The target is a DUF2141 domain-containing protein from Vibrio, and the sequence shown may be one domain of it. The binder is a 116-residue nanobody (VHH).

Target sequence: MFRQGALLLATTVLFACNESTPVSNATHTLTLEVATSQTKGDVYVELYQGETSIETRWLNPDALRQPVVFSDIKQGEYAIVVYQDLDGNHELTMSGPIPQEPIGYSNNPRLMGPPSFALVSFAVTKDSTQKITLLDYRS

Starting nanobody: QVQLVESGGGLVQPRGSLRLSCAASGFTDGISYYSWYRQAPGKEREMVSTIIVLLGVTNYSDSVKGRFTISRDNAKNTVYLHMNSLKPEDTAVYYCNAYSESESPWGQGTQVTVSS

This is the structural model for those sequences.
């Protein structure tokens, strides 16, 4: 009786505790730090939740001396794309699939071409920081 | 199994319109961009249009700019080429290409013929 009761109690408690995965409605702060070698050109930031764009910003390059803050971010999968608009047309200039302006992505992946969402996706489960370096892919 | 299927080709009169479709299936890596290419008899395959999935940025060759529009259905892994103001010079087999980290397959092609 004591052997079976202790084993069943311990097994049941362990599995029940391990199977609990409720997600709170808590929100988090996502902080973005952008590194660029360019001193001019407005900076475009796009935040995705899944494959859906949820926020965009245009920033003066001097504003990158301070982190970019996204408030009220729910738990989920996100991606960030950043480019610097060197010619002032408020568009990302492309030659085929190759960006003609400095661009960076969350996770700072090593790229041979445009990334998929999966490659640049990250989870937000607490307050966190993404550091993104803009690179020149024109060569 | 990775697969791209083009459809919507056919015979059309000059200044007419067609819509091509490209349905992608079996990709385990995310697709990062789609391209349309075309090949006329005796010519090299040439780029027509590209759409980058992230950002939704589009690009066109000079020969089709203003006449053709690439678009993507976000829910279906399907891209379209809307072709307007068609000319005999647009006669070609049109191919879809999709790029992912592990695969860059081509479709079988769909024939577009613009009568002269």
């Amino acid at each position: 009786m004591f052997r079976q009761g202790a084993l069943l109690l311990a097994t049941t408690v362990l599995f029940a505790c391990n199977e609990s995965t409720p997600v709170s409605n808590a929100t988090h702060t996502l902080t973005l730090e952008v590194a660029t070698s360019q001193t001019k050109g407005d900076v475009y930031v796009e935040l995705y939740q899944g494959e859906t764009s949820i926020e965009t910003r245009w920033l003066n390059p001097d504003a990158l001396r301070q982190p970019v803050v996204f408030s009220d971010i729910k738990q989920g999968e996100y991606a960030i794309v950043v480019y610097q608009d060197l010619d002032g047309n408020h568009e990302l200039t492309m030659s085929g699939p190759i960006p003609q302006e400095p661009i960076g992505y969350s996770n700072n992946p090593r790229l041979m071409g445009p990334p998929s969402f999966a490659l640049v996706s990250f989870a937000v489960t607490k307050d966190s920081t993404q550091k993104i370096t803009l690179l020149d892919y024109r060569s | 199994q990775v697969q791209l299927v083009e459809s919507g080709g056919g015979l059309v009169q000059p200044r007419g319109s067609l819509r091509l479709s490209c349905a992608a299936s079996g990709f385990t890596d995310g697709i990062s961009y789609y391209s349309w290419y075309r090949q006329a008899p005796g010519k090299e395959r040439e780029m027509v249009s590209t759409i980058i999935v992230l950002l939704g940025v589009t690009n066109y060759s000079d020969s089709v700019k203003g006449r053709f529009t690439i678009s993507r259905d976000n829910a279906k892994n399907t891209v379209y080429l809307h072709m307007n103001s068609l000319k005999p010079e647009d006669t070609a087999v049109y191919y879809c290409n999709a790029y992912s980290e592990s695969e860059s397959p081509w479709g079988q092609g769909t024939q577009v013929t613009v009568s002269s």

The site on the target combines strand residues (Glu46, Tyr48, Val81, Tyr105), loop residues (including Glu51, Leu92, Met94 to Pro97 and Pro114 to Ser116) and helical residues (Phe117, Ala118, Val120). Numbering is sequential along each chain and follows no antibody scheme.

All structures and effects described here are predictions, with no binding measurements behind them. Each candidate carries mutations in the nanobody and is compared with the current lead, initially the starting sequence.

## Candidate 1: position 32

Mutating serine 32 to glutamine in CDR1 reduces predicted binding. Both residues hydrogen-bond to the backbone of target Pro114 and rest against Pro114 and Pro115. Glutamine also reaches target Ser116, so the contacts do not explain the decline.

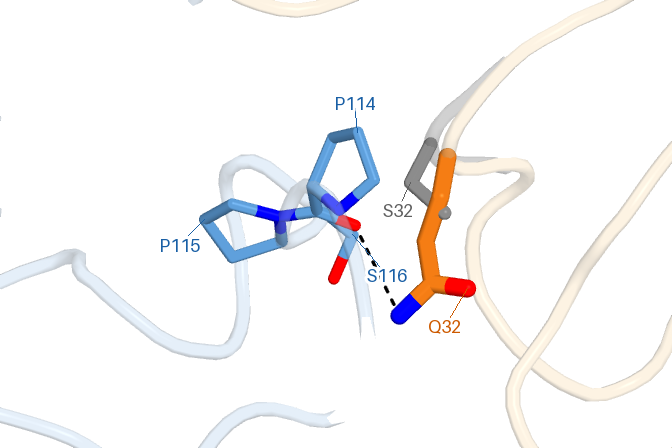
Serine 32 to glutamine beside target Pro114, Pro115 and Ser116, with the old side chain gray, the new one orange and target residues blue. In every panel, a dashed line is a polar contact in that particular model; the text counts only contacts that most of the models share.

## Candidate 2: positions 32 and 99

Serine 32 to tyrosine, with tyrosine 99 to aspartate in CDR3, is strongly disfavored by the calculation. No reliable binding geometry emerges. In the current lead, Ser32 sits against target Pro114 and Pro115, while Tyr99 only grazes Met112 to Pro114. Crowding at 32 or a new charge at 99 could be responsible.

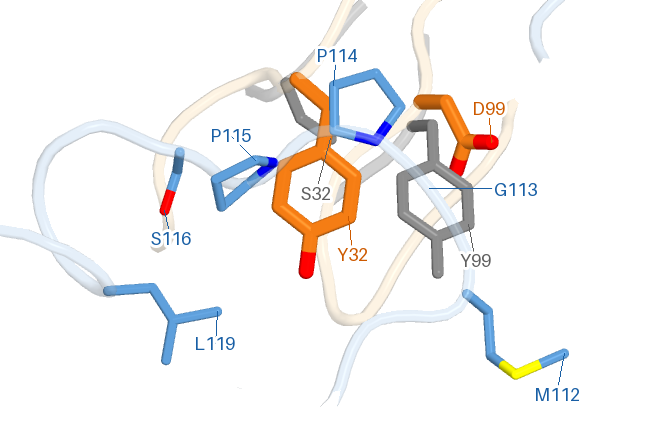
Serine 32 to tyrosine and tyrosine 99 to aspartate near target Met112 to Ser116.

## Candidate 3: positions 30 and 54

With glycine 30 to serine in CDR1 and leucine 54 to lysine in CDR2, the modelled interaction gets much weaker. The complex cannot be placed with confidence. Gly30 only brushes target Ser116, whereas Leu54 lies among target Tyr48, Val81, Tyr105 and Pro115. Burying a charge in this hydrophobic patch is a plausible cause, though not separately tested.

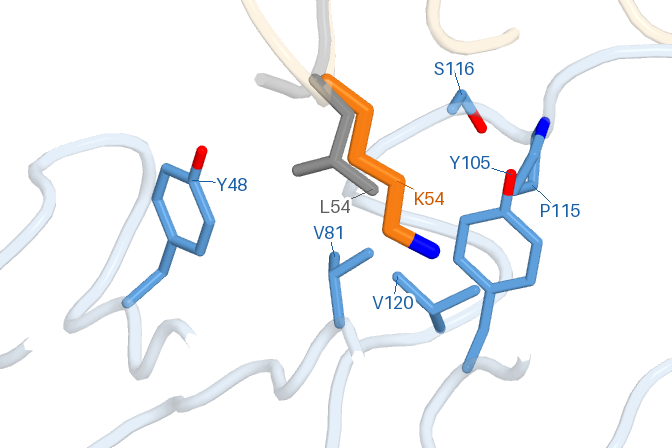
Leucine 54 to lysine, laid onto the earlier design's pose, among target Tyr48, Val81, Tyr105 and Pro115.

## Candidate 4: position 59

Asparagine 59 to serine in CDR2 leaves predicted binding essentially unchanged. Asparagine skims target Ser95 and Gly96, while serine touches Met94 and hydrogen-bonds to the Gly96 backbone. These additions bring no clear advantage, and the starting sequence remains the current lead.

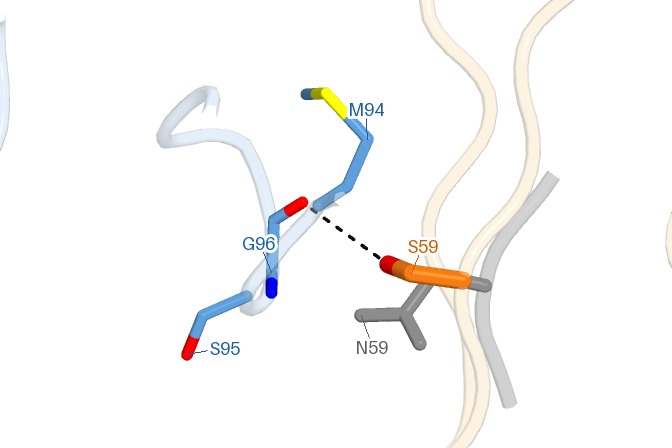
Asparagine 59 to serine beside target Met94, Ser95 and Gly96.

## Candidate 5: position 30

Glycine 30 to glutamate improves predicted binding. Where glycine hardly meets the target, glutamate hydrogen-bonds to Ser116 and to the backbone of Phe117 and Ala118. A carboxylate suits exposed backbone amides at the start of a helix, which may outweigh the nearby like charge of target Glu51. Glu30 is carried forward.

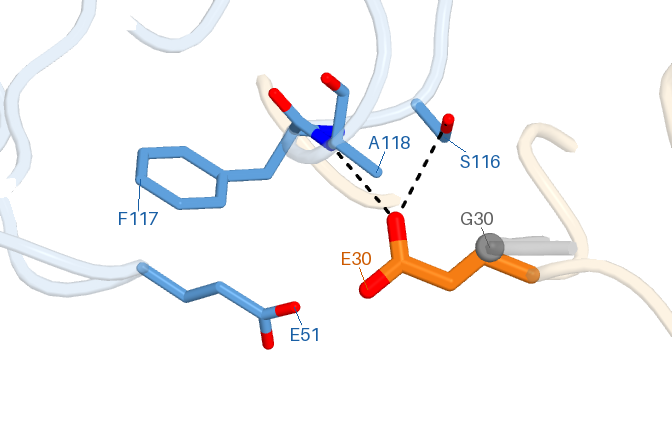
Glycine 30 to glutamate with target Glu51, Ser116, Phe117 and Ala118.

## Candidate 6: position 52

The modelled interaction gets weaker when isoleucine 52 is mutated to arginine in CDR2. Arginine keeps the contacts with target Met94 and Pro114 and adds a hydrogen bond to Tyr105, but binder Met47 and Thr50 lose their contacts in the target's Gly96–Pro97 segment. A long, charged side chain probably fits poorly between these nonpolar loop residues.

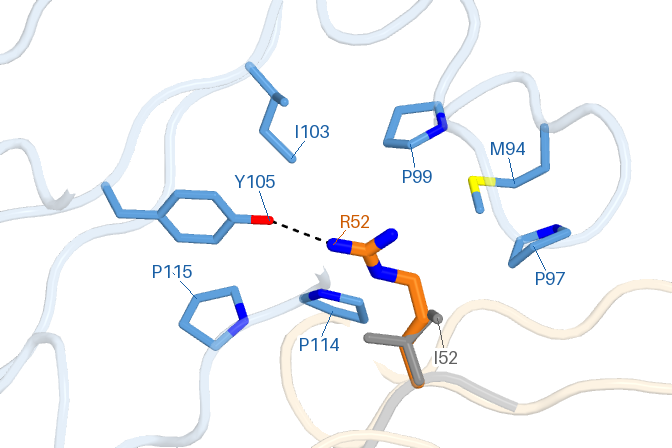
Isoleucine 52 to arginine among target Met94, Pro97, Tyr105 and Pro114.

## Candidate 7: position 55

Leucine 55 to proline in CDR2 is favored by the calculation. Proline retains the contact with target Val81 and adds Leu92, while binder Ile52 and Leu54 regain target Pro97 and Val81, respectively. Leu54 gives up a backbone hydrogen bond to target Tyr48 and its contact with Phe117. The ring may hold CDR2 in a shape suited to this hydrophobic surface. Pro55 joins Glu30 in the current lead.

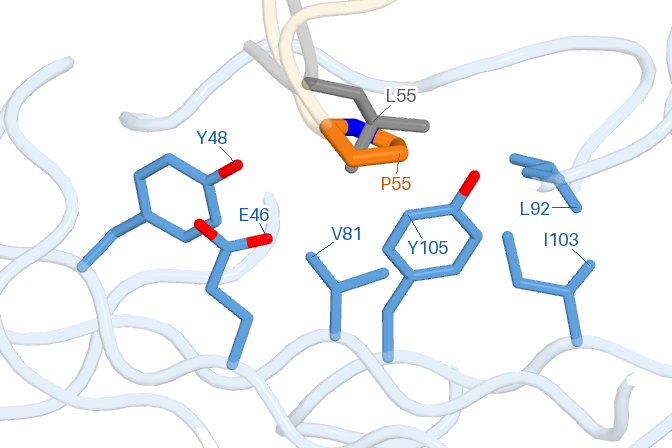
Leucine 55 to proline near target Tyr48, Val81 and Leu92.

## Candidate 8: positions 57 and 59

Predicted binding is improved by valine 57 to serine together with asparagine 59 to aspartate, both in CDR2. Serine settles against target Leu92 and Met94, where valine only grazes Met94. Aspartate keeps the hydrogen bond to the target Gly96 backbone and adds contact with Ser95. The backbone of binder Leu54 also bonds to target Tyr105, suggesting that the loop reseats. This comparison cannot apportion the gain, and both mutations are carried forward.

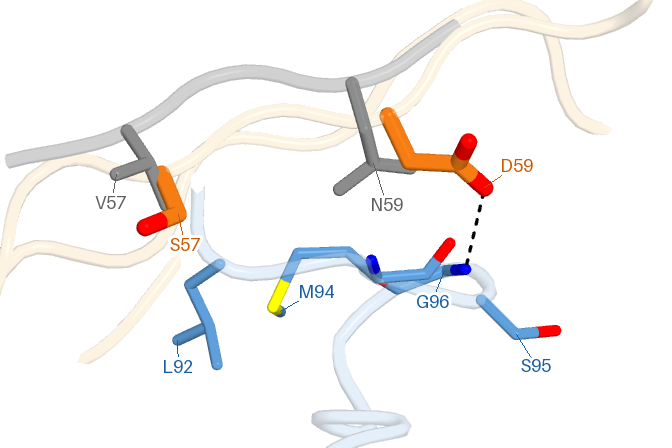
Valine 57 to serine and asparagine 59 to aspartate along target Leu92, Met94, Ser95 and Gly96.

## Candidate 9: positions 33 and 59

Combining tyrosine 33 to histidine in CDR1 with aspartate 59 to glycine reduces predicted binding. Histidine keeps target Pro114 but no longer reaches Pro97. Glycine loses the hydrogen bond to target Gly96 and nearly all contact with that loop. Either loss could account for the result.

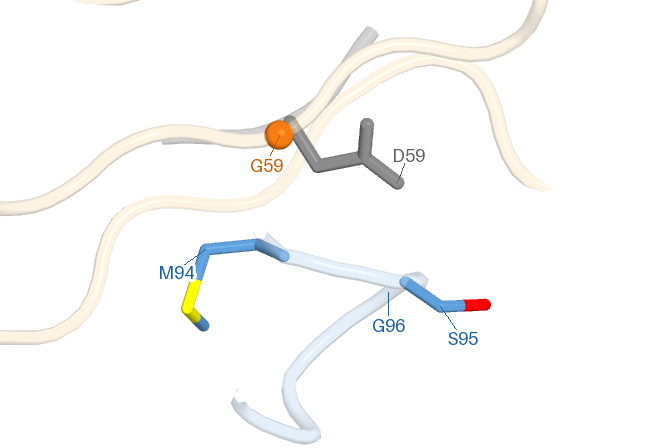
Aspartate 59 to glycine beside target Met94, Ser95 and Gly96.

## Candidate 10: position 57

Reverting serine 57 to valine makes the modelled interaction much weaker. Both residues touch target Leu92 and Met94, but with valine, binder Leu54 loses its hydrogen bond to target Tyr105 and its contact with Phe117, and binder Asp59 leaves target Ser95. Ser57 therefore matters in this background, perhaps because its smaller side chain lets CDR2 seat properly.

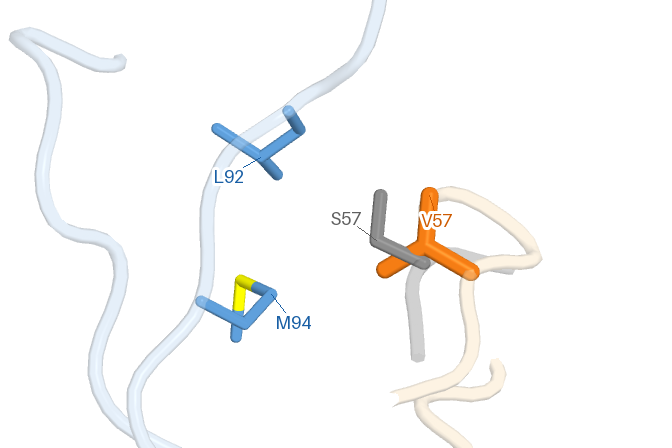
Serine 57 to valine against target Leu92 and Met94.

## Candidate 11: position 54

Leucine 54 to tryptophan sharply reduces predicted binding. The larger ring spreads beyond target Tyr48 and Phe117 to Ala79, Val81, Pro115 and Val120, among others. However, the backbone hydrogen bond to target Tyr105 disappears, and binder Glu30 loses its Ser116 contact and its bond to Phe117. The extra bulk appears to displace neighboring interactions.

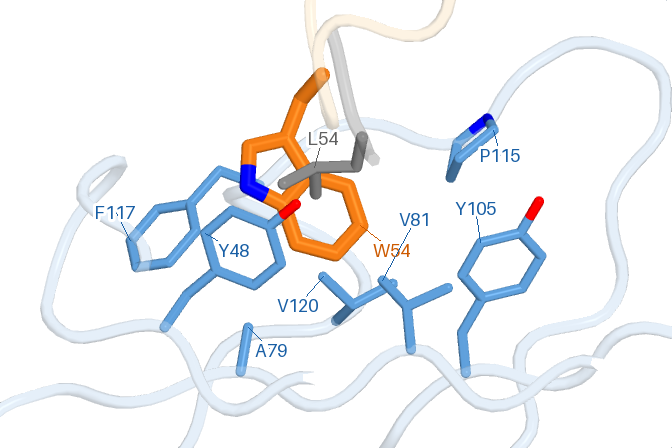
Leucine 54 to tryptophan among target Tyr48, Ala79, Val81, Tyr105, Pro115, Phe117 and Val120.

## Candidate 12: position 58

Predicted binding is about the same after threonine 58 to methionine in CDR2. Both side chains make only marginal contact with target Met94, consistent with a peripheral position. Framework Asn74 loses a hydrogen bond to target Glu51 at no evident cost. The mutation is not kept.

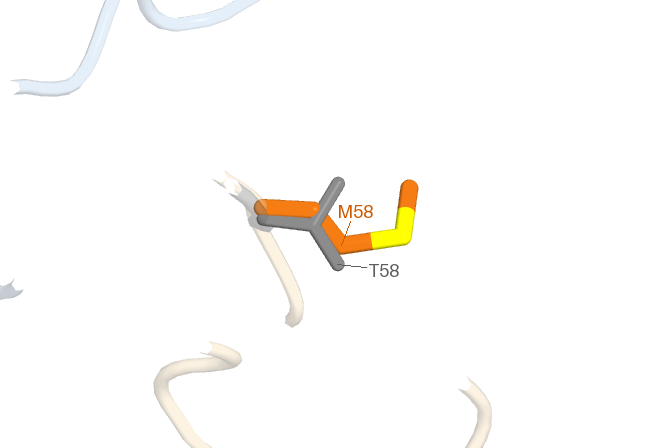
Threonine 58 to methionine, with no target residue close enough to be drawn.

## Candidate 13: positions 30 and 101

The calculation is indifferent to glutamate 30 to aspartate paired with glutamate 101 to phenylalanine in CDR3. The shorter aspartate still touches target Ser116 and loses the bonds to the Phe117 and Ala118 backbone, but also avoids the like charge of Glu51. These effects may offset each other, so those bonds are not demonstrably essential. Neither residue at 101 engages the target steadily. The current lead stands.

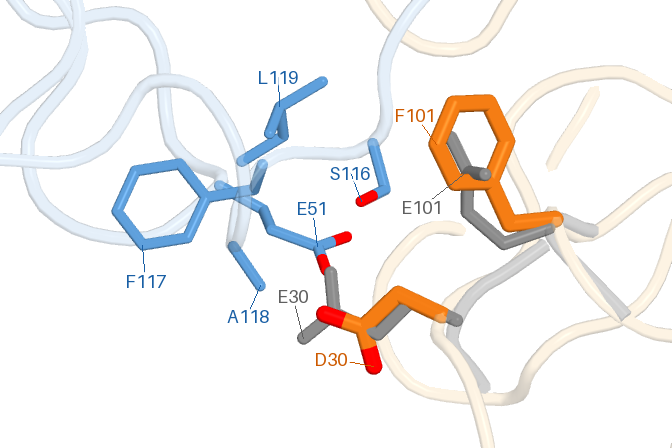
Glutamate 30 to aspartate and glutamate 101 to phenylalanine, with target Glu51 and Ser116 to Leu119.

## Candidate 14: positions 33 and 52

Tyrosine 33 to tryptophan plus isoleucine 52 to arginine greatly weakens the modelled interaction. Arginine adds hydrogen bonds to target Tyr105 and the Pro97 backbone. Tryptophan keeps target Pro97 but loses Pro114, and binder Ser32 loses its hydrogen bond to Pro114. Together, the enlarged side chains may crowd the space between these target loops.

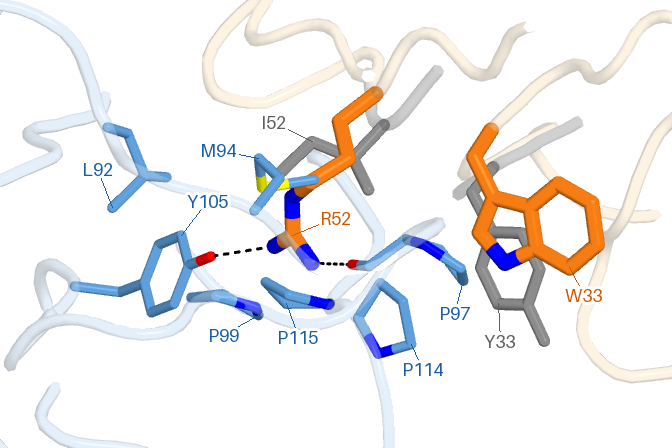
Tyrosine 33 to tryptophan and isoleucine 52 to arginine near target Met94, Pro97, Tyr105 and Pro114.

## Candidate 15: positions 54 and 59

Leucine 54 to alanine with aspartate 59 to threonine is disfavored by the calculation. Alanine preserves the backbone bond to target Tyr105 and the Phe117 contact but falls short of Tyr48. Threonine loses target Ser95 and the hydrogen bond to Gly96, and binder Glu30 loses its bond to target Phe117. An underfilled hydrophobic patch and the missing bonds may both contribute.

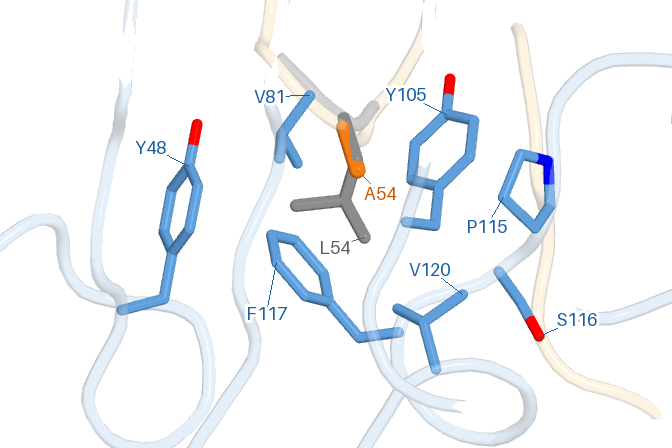
Leucine 54 to alanine among target Tyr48, Val81, Tyr105 and Phe117.

## Candidate 16: positions 50 and 101

Threonine 50 to leucine in CDR2, with glutamate 101 to tyrosine, has no clear effect on predicted binding. Leucine covers target Gly96 and Pro97 as threonine does. Tyrosine gains target Leu119, while binder Ile52 and Asp59 lose target Pro97 and Ser95, respectively, which may cancel that gain. Neither mutation is retained.

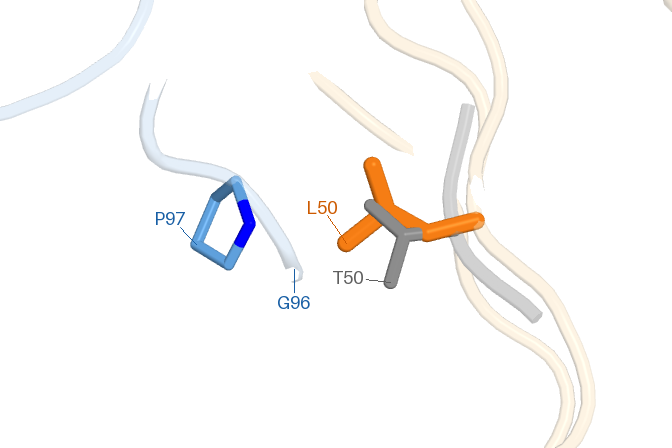
Threonine 50 to leucine against target Gly96 and Pro97.

## Candidate 17: position 52

Isoleucine 52 to valine leaves the modelled interaction about as strong as before. Valine reaches the same target residues, Met94, Pro97 and Pro114, so a slightly smaller branched side chain seems sufficient. Hydrogen bonds from binder Leu54 to target Tyr105 and from binder Asn74 to target Glu51 lapse without a clear penalty. Ile52 is retained.

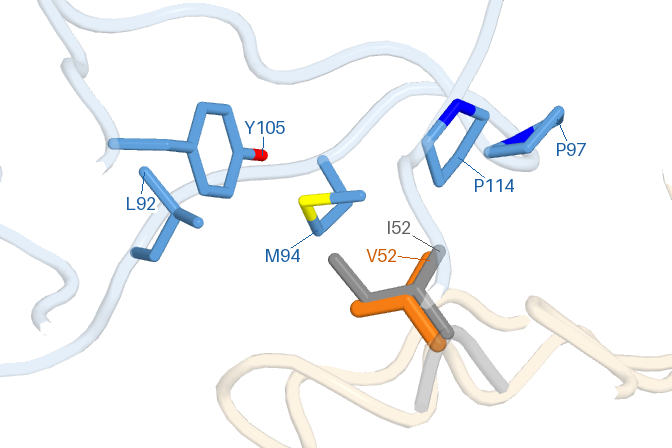
Isoleucine 52 to valine among target Met94, Pro97 and Pro114.

## Final design and target preferences

Candidate 8 is the best design overall, carrying glycine 30 to glutamate, leucine 55 to proline, valine 57 to serine and asparagine 59 to aspartate. Its predicted binding is greatly improved over the start, and its interface is modelled with confidence.

Final nanobody: QVQLVESGGGLVQPRGSLRLSCAASGFTDEISYYSWYRQAPGKEREMVSTIIVLPGSTDYSDSVKGRFTISRDNAKNTVYLHMNSLKPEDTAVYYCNAYSESESPWGQGTQVTVSS

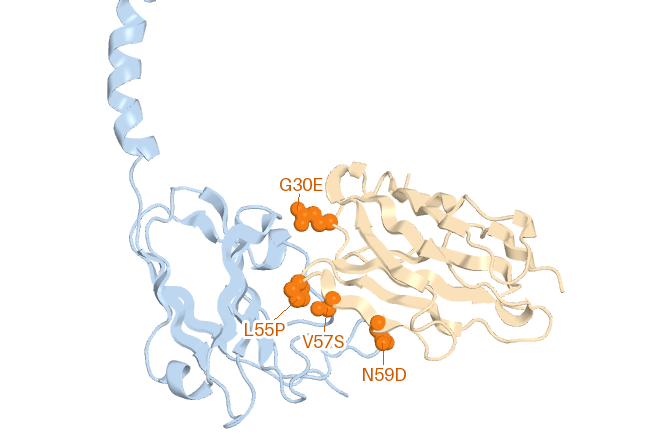
The final complex, with the target pale blue, the binder pale orange and side chains that differ from the start as orange spheres.

The predictions favor an interface carried by CDR1 and CDR2. In CDR1, they favor an acidic residue at 30 beside target Ser116 to Ala118 and a small serine at 32 bonding to the Pro114 backbone. Tyr33 spans target Pro97 and Pro114, although it is never varied alone.

In CDR2, the predictions favor isoleucine or valine at 52, a medium-sized hydrophobic residue such as leucine at 54, proline at 55 against target Val81 and Leu92, and serine at 57. A small polar residue able to bond to the target Gly96 backbone appears to suit 59. Binder positions 50, 58 and 101 tolerate the replacements tested.

The calculation argues against larger side chains at 32, arginine at 52, tryptophan or probably lysine at 54, and valine at 57 alongside Asp59. On this largely hydrophobic, proline-rich site, it favors side chains sized to the available space over those that simply touch more of the target.